Scientist: The target is the UPF0292 protein Arcpr_1116 from Archaeoglobales, or possibly one domain of it, paired with an 89-residue minibinder.

Target sequence: MINYGDFIKALEELIERARDGAVVLVEGRRDVKALRELGVEGKILPISNIPRAKLIELVEGDVIILTDWDEKGERLKREIFEKLLSNGVVADVSIRRKIFSAVNVTEVEDLAKLVFKLHTHPRPL

Starting binder: SREEYFRFILKFYRRFVGNLLYGWREAKANGEPVGYTAEEFVRDAHATFWRRMSEAMAEAGMPASFVRRVKAELERLEAEFLAQVRREA

Computed backbone of the complex, before any changes:
């Protein structure tokens, strides 16, 4: 059901990218906190709390979109991806797919709780 | 092994509390309303970690002696974080 190896691998990629200067876009402040709990450093911006025009001004270069794995999150991802693209920024949406393909939760804010249960699973990295 | 799990818990605790504290400091520096002192924030992060990790250890069937050992070490680590924030105050 949950592929903890794939989840940790994707999470480590996210952590490394953010440490190297990637800006991570999430839906709200609870998601920011959840990513901090997971060990993500650097710049994490809650899309719902920032006007779209302001958001475009705050991001340049390496951007990762990490919205919830549901219809609302998919629409938001698509909207932000297209706005960034029209401003010359190609956002990464692959890490989102890698993470949510490995787990059985659909919300970013619930990801942090999975790491607490990592070693109830017999397959550590 | 239980020793690998023990070491994982300690490593995860340091990362969890450390990154939450980093996020708290960033929010404060950006003028966001924070309701806690740094010490109160560390204590709250510790309590959150303990609640979630206690549940995970129970689900994993860890014996009481293991759970007591983890509790003692996390309290020691909490004291290290508290000393750090007091020194920086």
């Amino acid at each position: 059901m949950i592929n903890y190896g794939d989840f940790i691998k994707a999470l480590e990629e996210l952590i490394e990218r953010a440490r190297d200067g990637a800006v991570v876009l999430v839906e709200g402040r609870r998601d920011v906190k959840a990513l901090r709990e997971l060990g993500v450093e650097g710049k994490i911006l809650p899309i719902s709390n920032i006007p779209r025009a302001k958001l475009i001004e705050l991001v340049e270069g390496d951007v990762i979109i990490l919205t919830d794995w549901d219809e609302k999150g998919e629409r938001l991802k698509r909207e932000i991806f297209e706005k960034l693209l029209s401003n010359g920024v190609v956002a990464d949406v692959s890490i989102r797919r890698k993470i949510f393909s490995a787990v059985n939760v659909t919300e970013v804010e619930d990801l942090a709780k999975l790491v607490f249960k990592l070693h109830t699973h017999p397959r550590p990295l | 092994s239980r020793e690998e799990y023990f070491r994982f818990i300690l490593k995860f605790y340091r990362r969890f509390v450390g990154n939450l504290l980093y996020g708290w400091r960033e929010a404060k520096a950006n003028g966001e309303p924070v309701g806690y002192t740094a010490e109160e924030f560390v204590r709250d992060a510790h309590a959150t970690f303990w609640r979630r990790m206690s549940e995970a250890m129970a689900e994993a069937g860890m014996p009481a002696s293991f759970v007591r050992r983890v509790k003692a070490e996390l309290e020691r680590l909490e004291a290290e974080f508290l000393a750090q924030v007091r020194r920086e105050a």

What is the site like?

Colleague: It is mostly helical, taking in the target's Ile8 to Ile15, Lys33 to Leu38 and Val115 to His119, with loop residues such as Gly39. Every structure and every verdict on binding here comes from computation, not measurement.

Scientist: What does the substitution F12L do in the binder's first helix?

Colleague: Predicted binding is about unchanged. Phe12 lies against the target's Val115 and Phe116, while the smaller leucine keeps only Phe116. The pose shifts, and new contacts elsewhere may offset the losses.

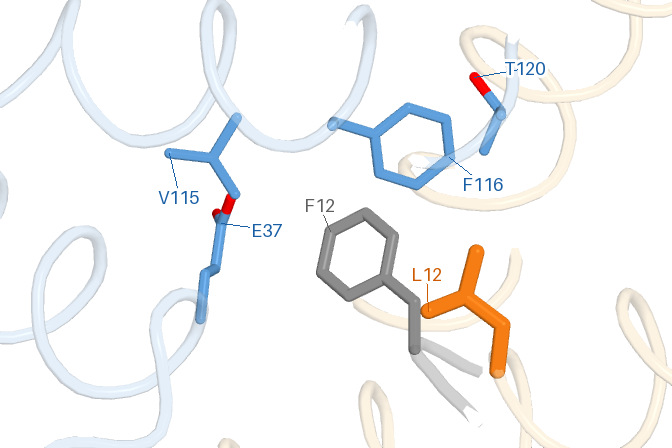
F12L near the target's Val115 and Phe116, with the old side chain gray, the new one orange and target residues blue. Only one of the repeated predictions is pictured each time, with dashes for its possible hydrogen bonds; the discussion ignores those that don't recur across predictions.

Scientist: And N19G+M53R?

Colleague: The modelled interaction gets much weaker. Asn19 had touched the target's Arg36 and hydrogen-bonded to its Gly39 backbone, while Met53, in the second helix, rested on its Phe116. This candidate has no reliable pose, and the pairing leaves either substitution open to blame.

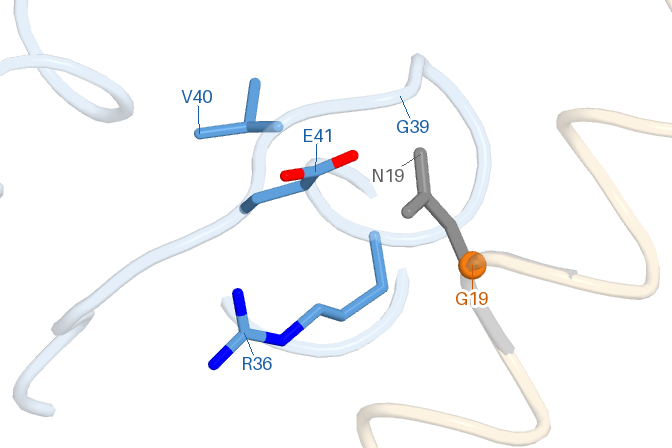
N19G laid onto the earlier pose, near the target's Arg36 and Gly39.

Scientist: What about E59Y, in the second helix?

Colleague: It makes little predicted difference. A salt bridge to the target's Lys117 gives way to tyrosine packing against its Thr120, so that bridge seems dispensable.

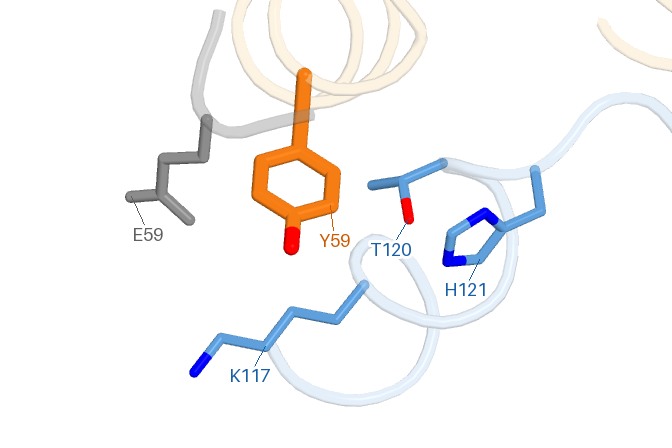
E59Y with the target's Lys117 and Thr120.

Scientist: How does N19I fare?

Colleague: It is predicted to impair binding severely, leaving no dependable pose. Isoleucine cannot make asparagine's side-chain hydrogen bond, and its branched shape may crowd the target around Gly39.

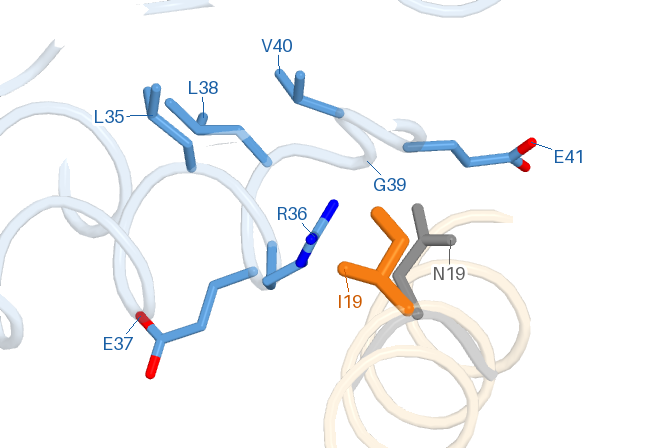
N19I laid onto the earlier pose, beside the target's Arg36 and Gly39.

Scientist: And N19G alone?

Colleague: The modelled interaction gets much stronger, making this the running best. Glycine gives up the hydrogen bond and only grazes the target's Arg36 and Gly39. Meanwhile, the binder's Arg15 gains a salt bridge to the target's Glu12, and its Tyr22 reaches the target's Gly42. Removing the side chain probably lets the helix settle better, which fits isoleucine's result and implicates M53R in the earlier pair.

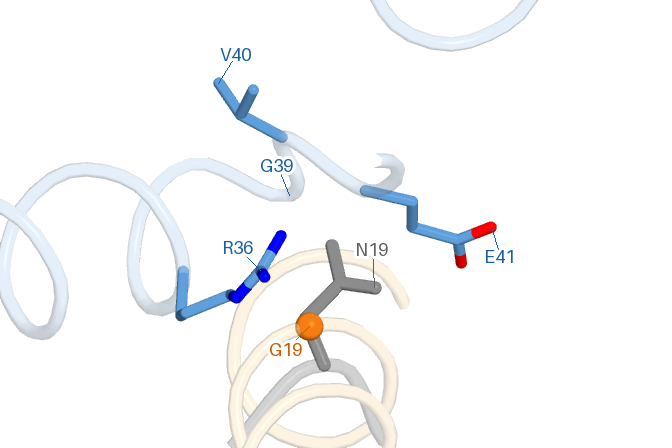
N19G with the target's Arg36 and Gly39.

Scientist: Building on that, what does M62E do?

Colleague: Predicted binding holds level. Neither side chain at this loop position keeps steady contact with the target.

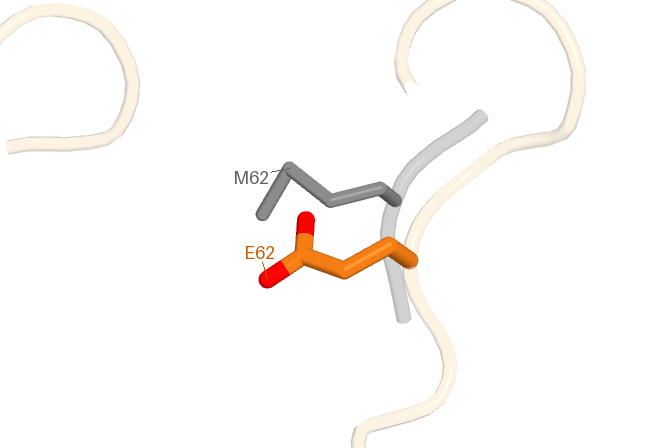
M62E, with no target residue close enough to draw.

Scientist: And W24Y?

Colleague: The modelled interaction hardly changes. Although this position is in the first helix, neither aromatic ring consistently touches the target.

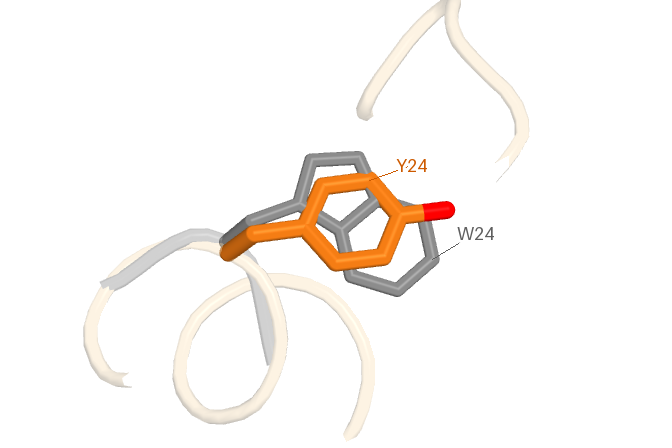
W24Y, with no target residue near enough to show.

Scientist: What comes of F8Y+K11Y?

Colleague: Predicted binding stays similar. The ring at binder position 8 trades the target's Val115 and Arg123 for its Tyr4 and Ile8, keeping Leu118. Tyr11 replaces lysine's salt bridge to the target's Glu12 with a hydrogen bond and packing. The binder's Arg15 loses its bridge too, and its Phe12 and Phe16 leave the target's Phe116, so gains and losses may cancel.

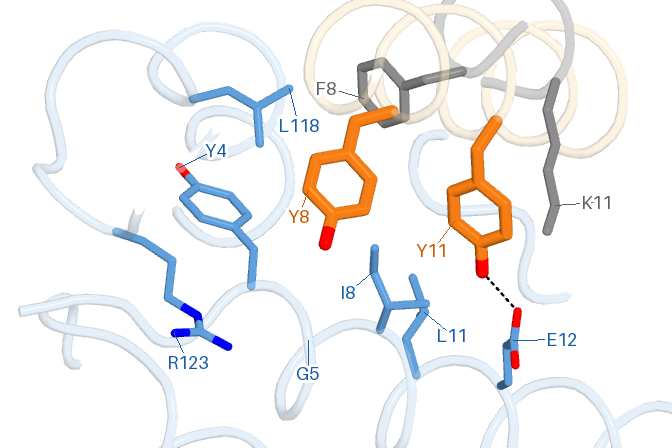
F8Y+K11Y with the target's Tyr4, Ile8, Glu12 and Leu118.

Scientist: How about R15L?

Colleague: The modelled interaction is about as strong as before. Leucine still touches the target's Gly39 but loses its Ile15 and the bridge to Glu12. That bridge alone is therefore unlikely to explain the benefit of N19G.

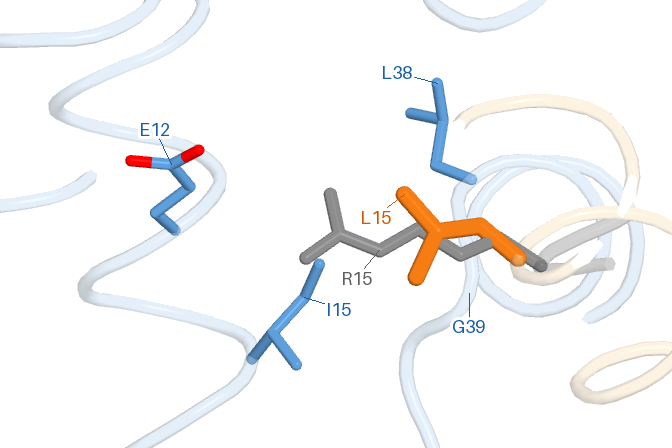
R15L among the target's Glu12, Ile15 and Gly39.

Scientist: What does T48D+M53R give?

Colleague: No real change in predicted binding. Thr48 had no steady contact, while aspartate brings a like charge near the target's Glu37. Arg53 lies on the target's Phe116 as methionine did, plausibly using its long carbon chain. The contacts don't explain why arginine is tolerated here but not in the earlier pair.

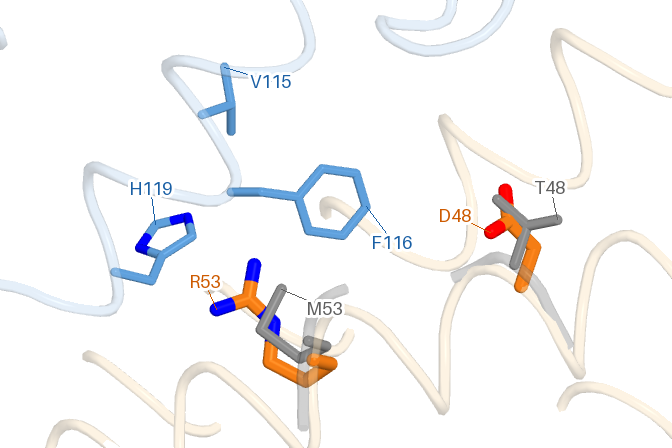
T48D+M53R, with the target's Val115, Phe116 and His119.

Scientist: And M53Q?

Colleague: It is predicted to impair binding sharply, and no trustworthy pose emerges. Glutamine's polar amide may cover the target's Phe116 poorly compared with methionine. Since arginine is tolerated in one setting, polarity alone cannot be the explanation.

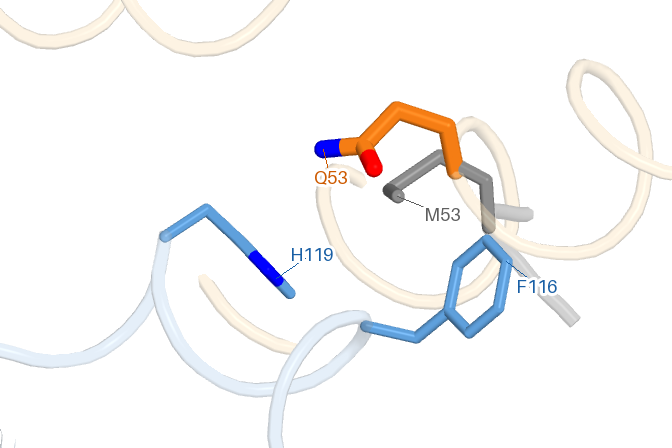
M53Q near the target's Phe116 and His119.

Scientist: What happens with F12L+Y36Q?

Colleague: The pair is predicted to improve binding and becomes the running best. Leu12 keeps the target's Val115 and releases Phe116, while the binder's Phe8 moves from Val115 to the target's Ile8. Binder position 36, in a loop, has no steady contact before or after. F12L was neutral on the starting design and Y36Q has no separate test, so neither can take the credit.

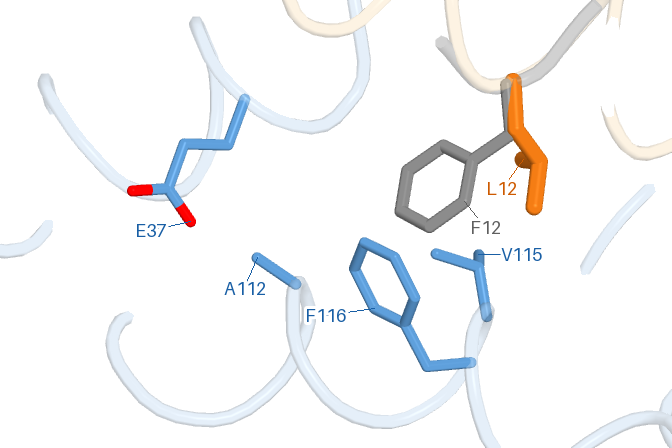
F12L with the target's Val115 and Phe116.

Scientist: From there, what does F8I do?

Colleague: Predicted binding barely moves. Phenylalanine rests against the target's Ile8 and Leu118, whereas isoleucine only brushes its Leu118 and Leu125. The large ring appears optional.

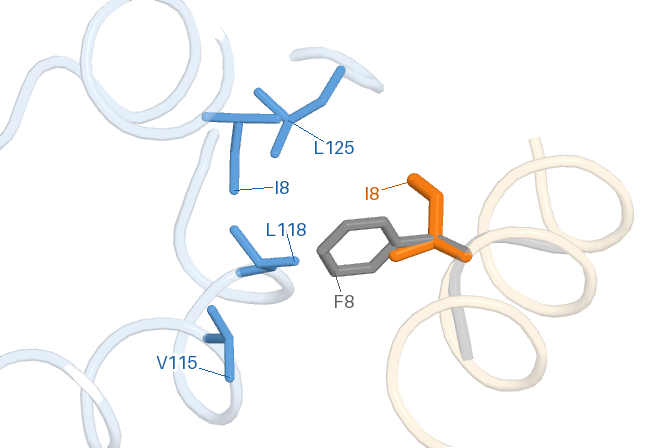
F8I with the target's Ile8, Leu118 and Leu125.

Scientist: And F16E?

Colleague: The modelled interaction gets far weaker. Phe16 spans the target's Glu37 and Phe116. Glutamate loses the aromatic contact and puts a negative charge beside Glu37, and both effects probably hurt.

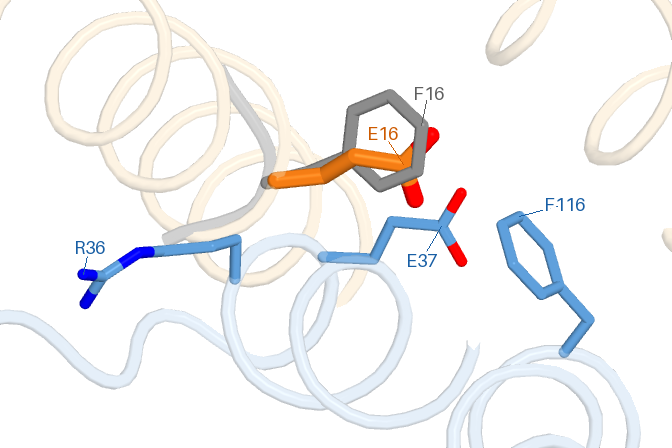
F16E beside the target's Glu37 and Phe116.

Scientist: How does E4Y+E59N turn out?

Colleague: Predicted binding is much the same. Glu4 only skims the target's Pro124, while tyrosine packs there and hydrogen-bonds to its His121. Asn59, however, loses the hydrogen bond that Glu59 now makes to the target's His119. The changes may balance, or both may matter little.

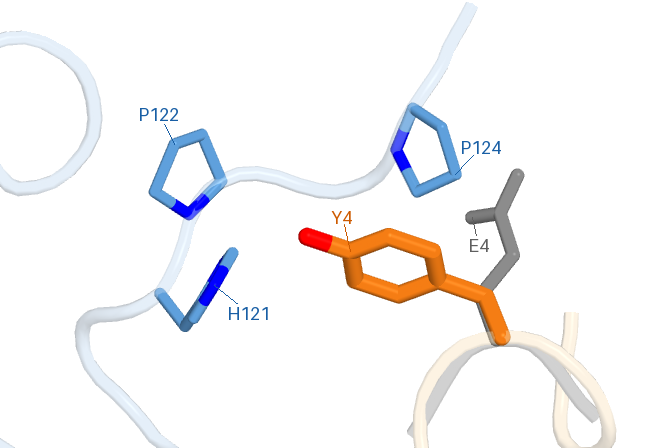
E4Y with the target's His121 and Pro124.

Scientist: What about F49Y+R52K?

Colleague: The modelled interaction holds steady. Both second-helix positions stay against the target's Phe116, though lysine loses arginine's salt bridge to its Glu37. Preserving the packing may be enough.

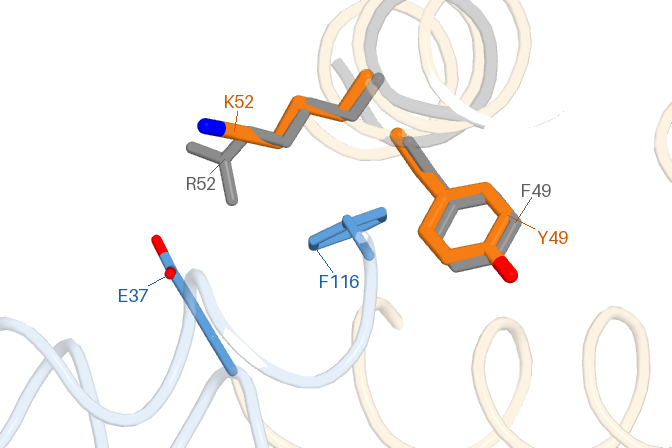
F49Y+R52K with the target's Glu37 and Phe116.

Scientist: Which design is best overall?

Colleague: The one carrying F12L+N19G+Y36Q, which is predicted to bind far better than the start and has a confidently modelled interface.

Final binder: SREEYFRFILKLYRRFVGGLLYGWREAKANGEPVGQTAEEFVRDAHATFWRRMSEAMAEAGMPASFVRRVKAELERLEAEFLAQVRREA

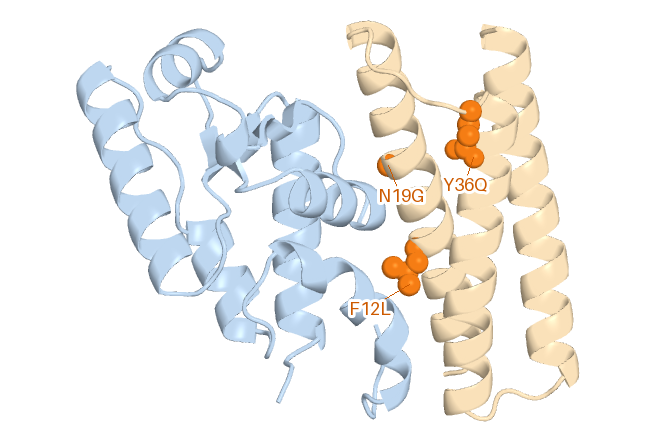
The final complex, with the target pale blue, the binder pale orange and side chains that differ from the start as orange spheres.

Scientist: So what does this target want from a binder?

Colleague: The predictions favor covering the target's Phe116 with the binder's Phe16, Phe49, Met53 and Arg52, though Tyr49 with Lys52 also serves. They favor glycine at binder position 19, facing the target's Arg36 and Gly39, and accept leucine at position 12 against its Val115. Binder positions 8, 15 and 59 are more forgiving, and no salt bridge tested appears essential. They argue against isoleucine at 19, glutamate at 16 and glutamine at 53, where arginine is also risky.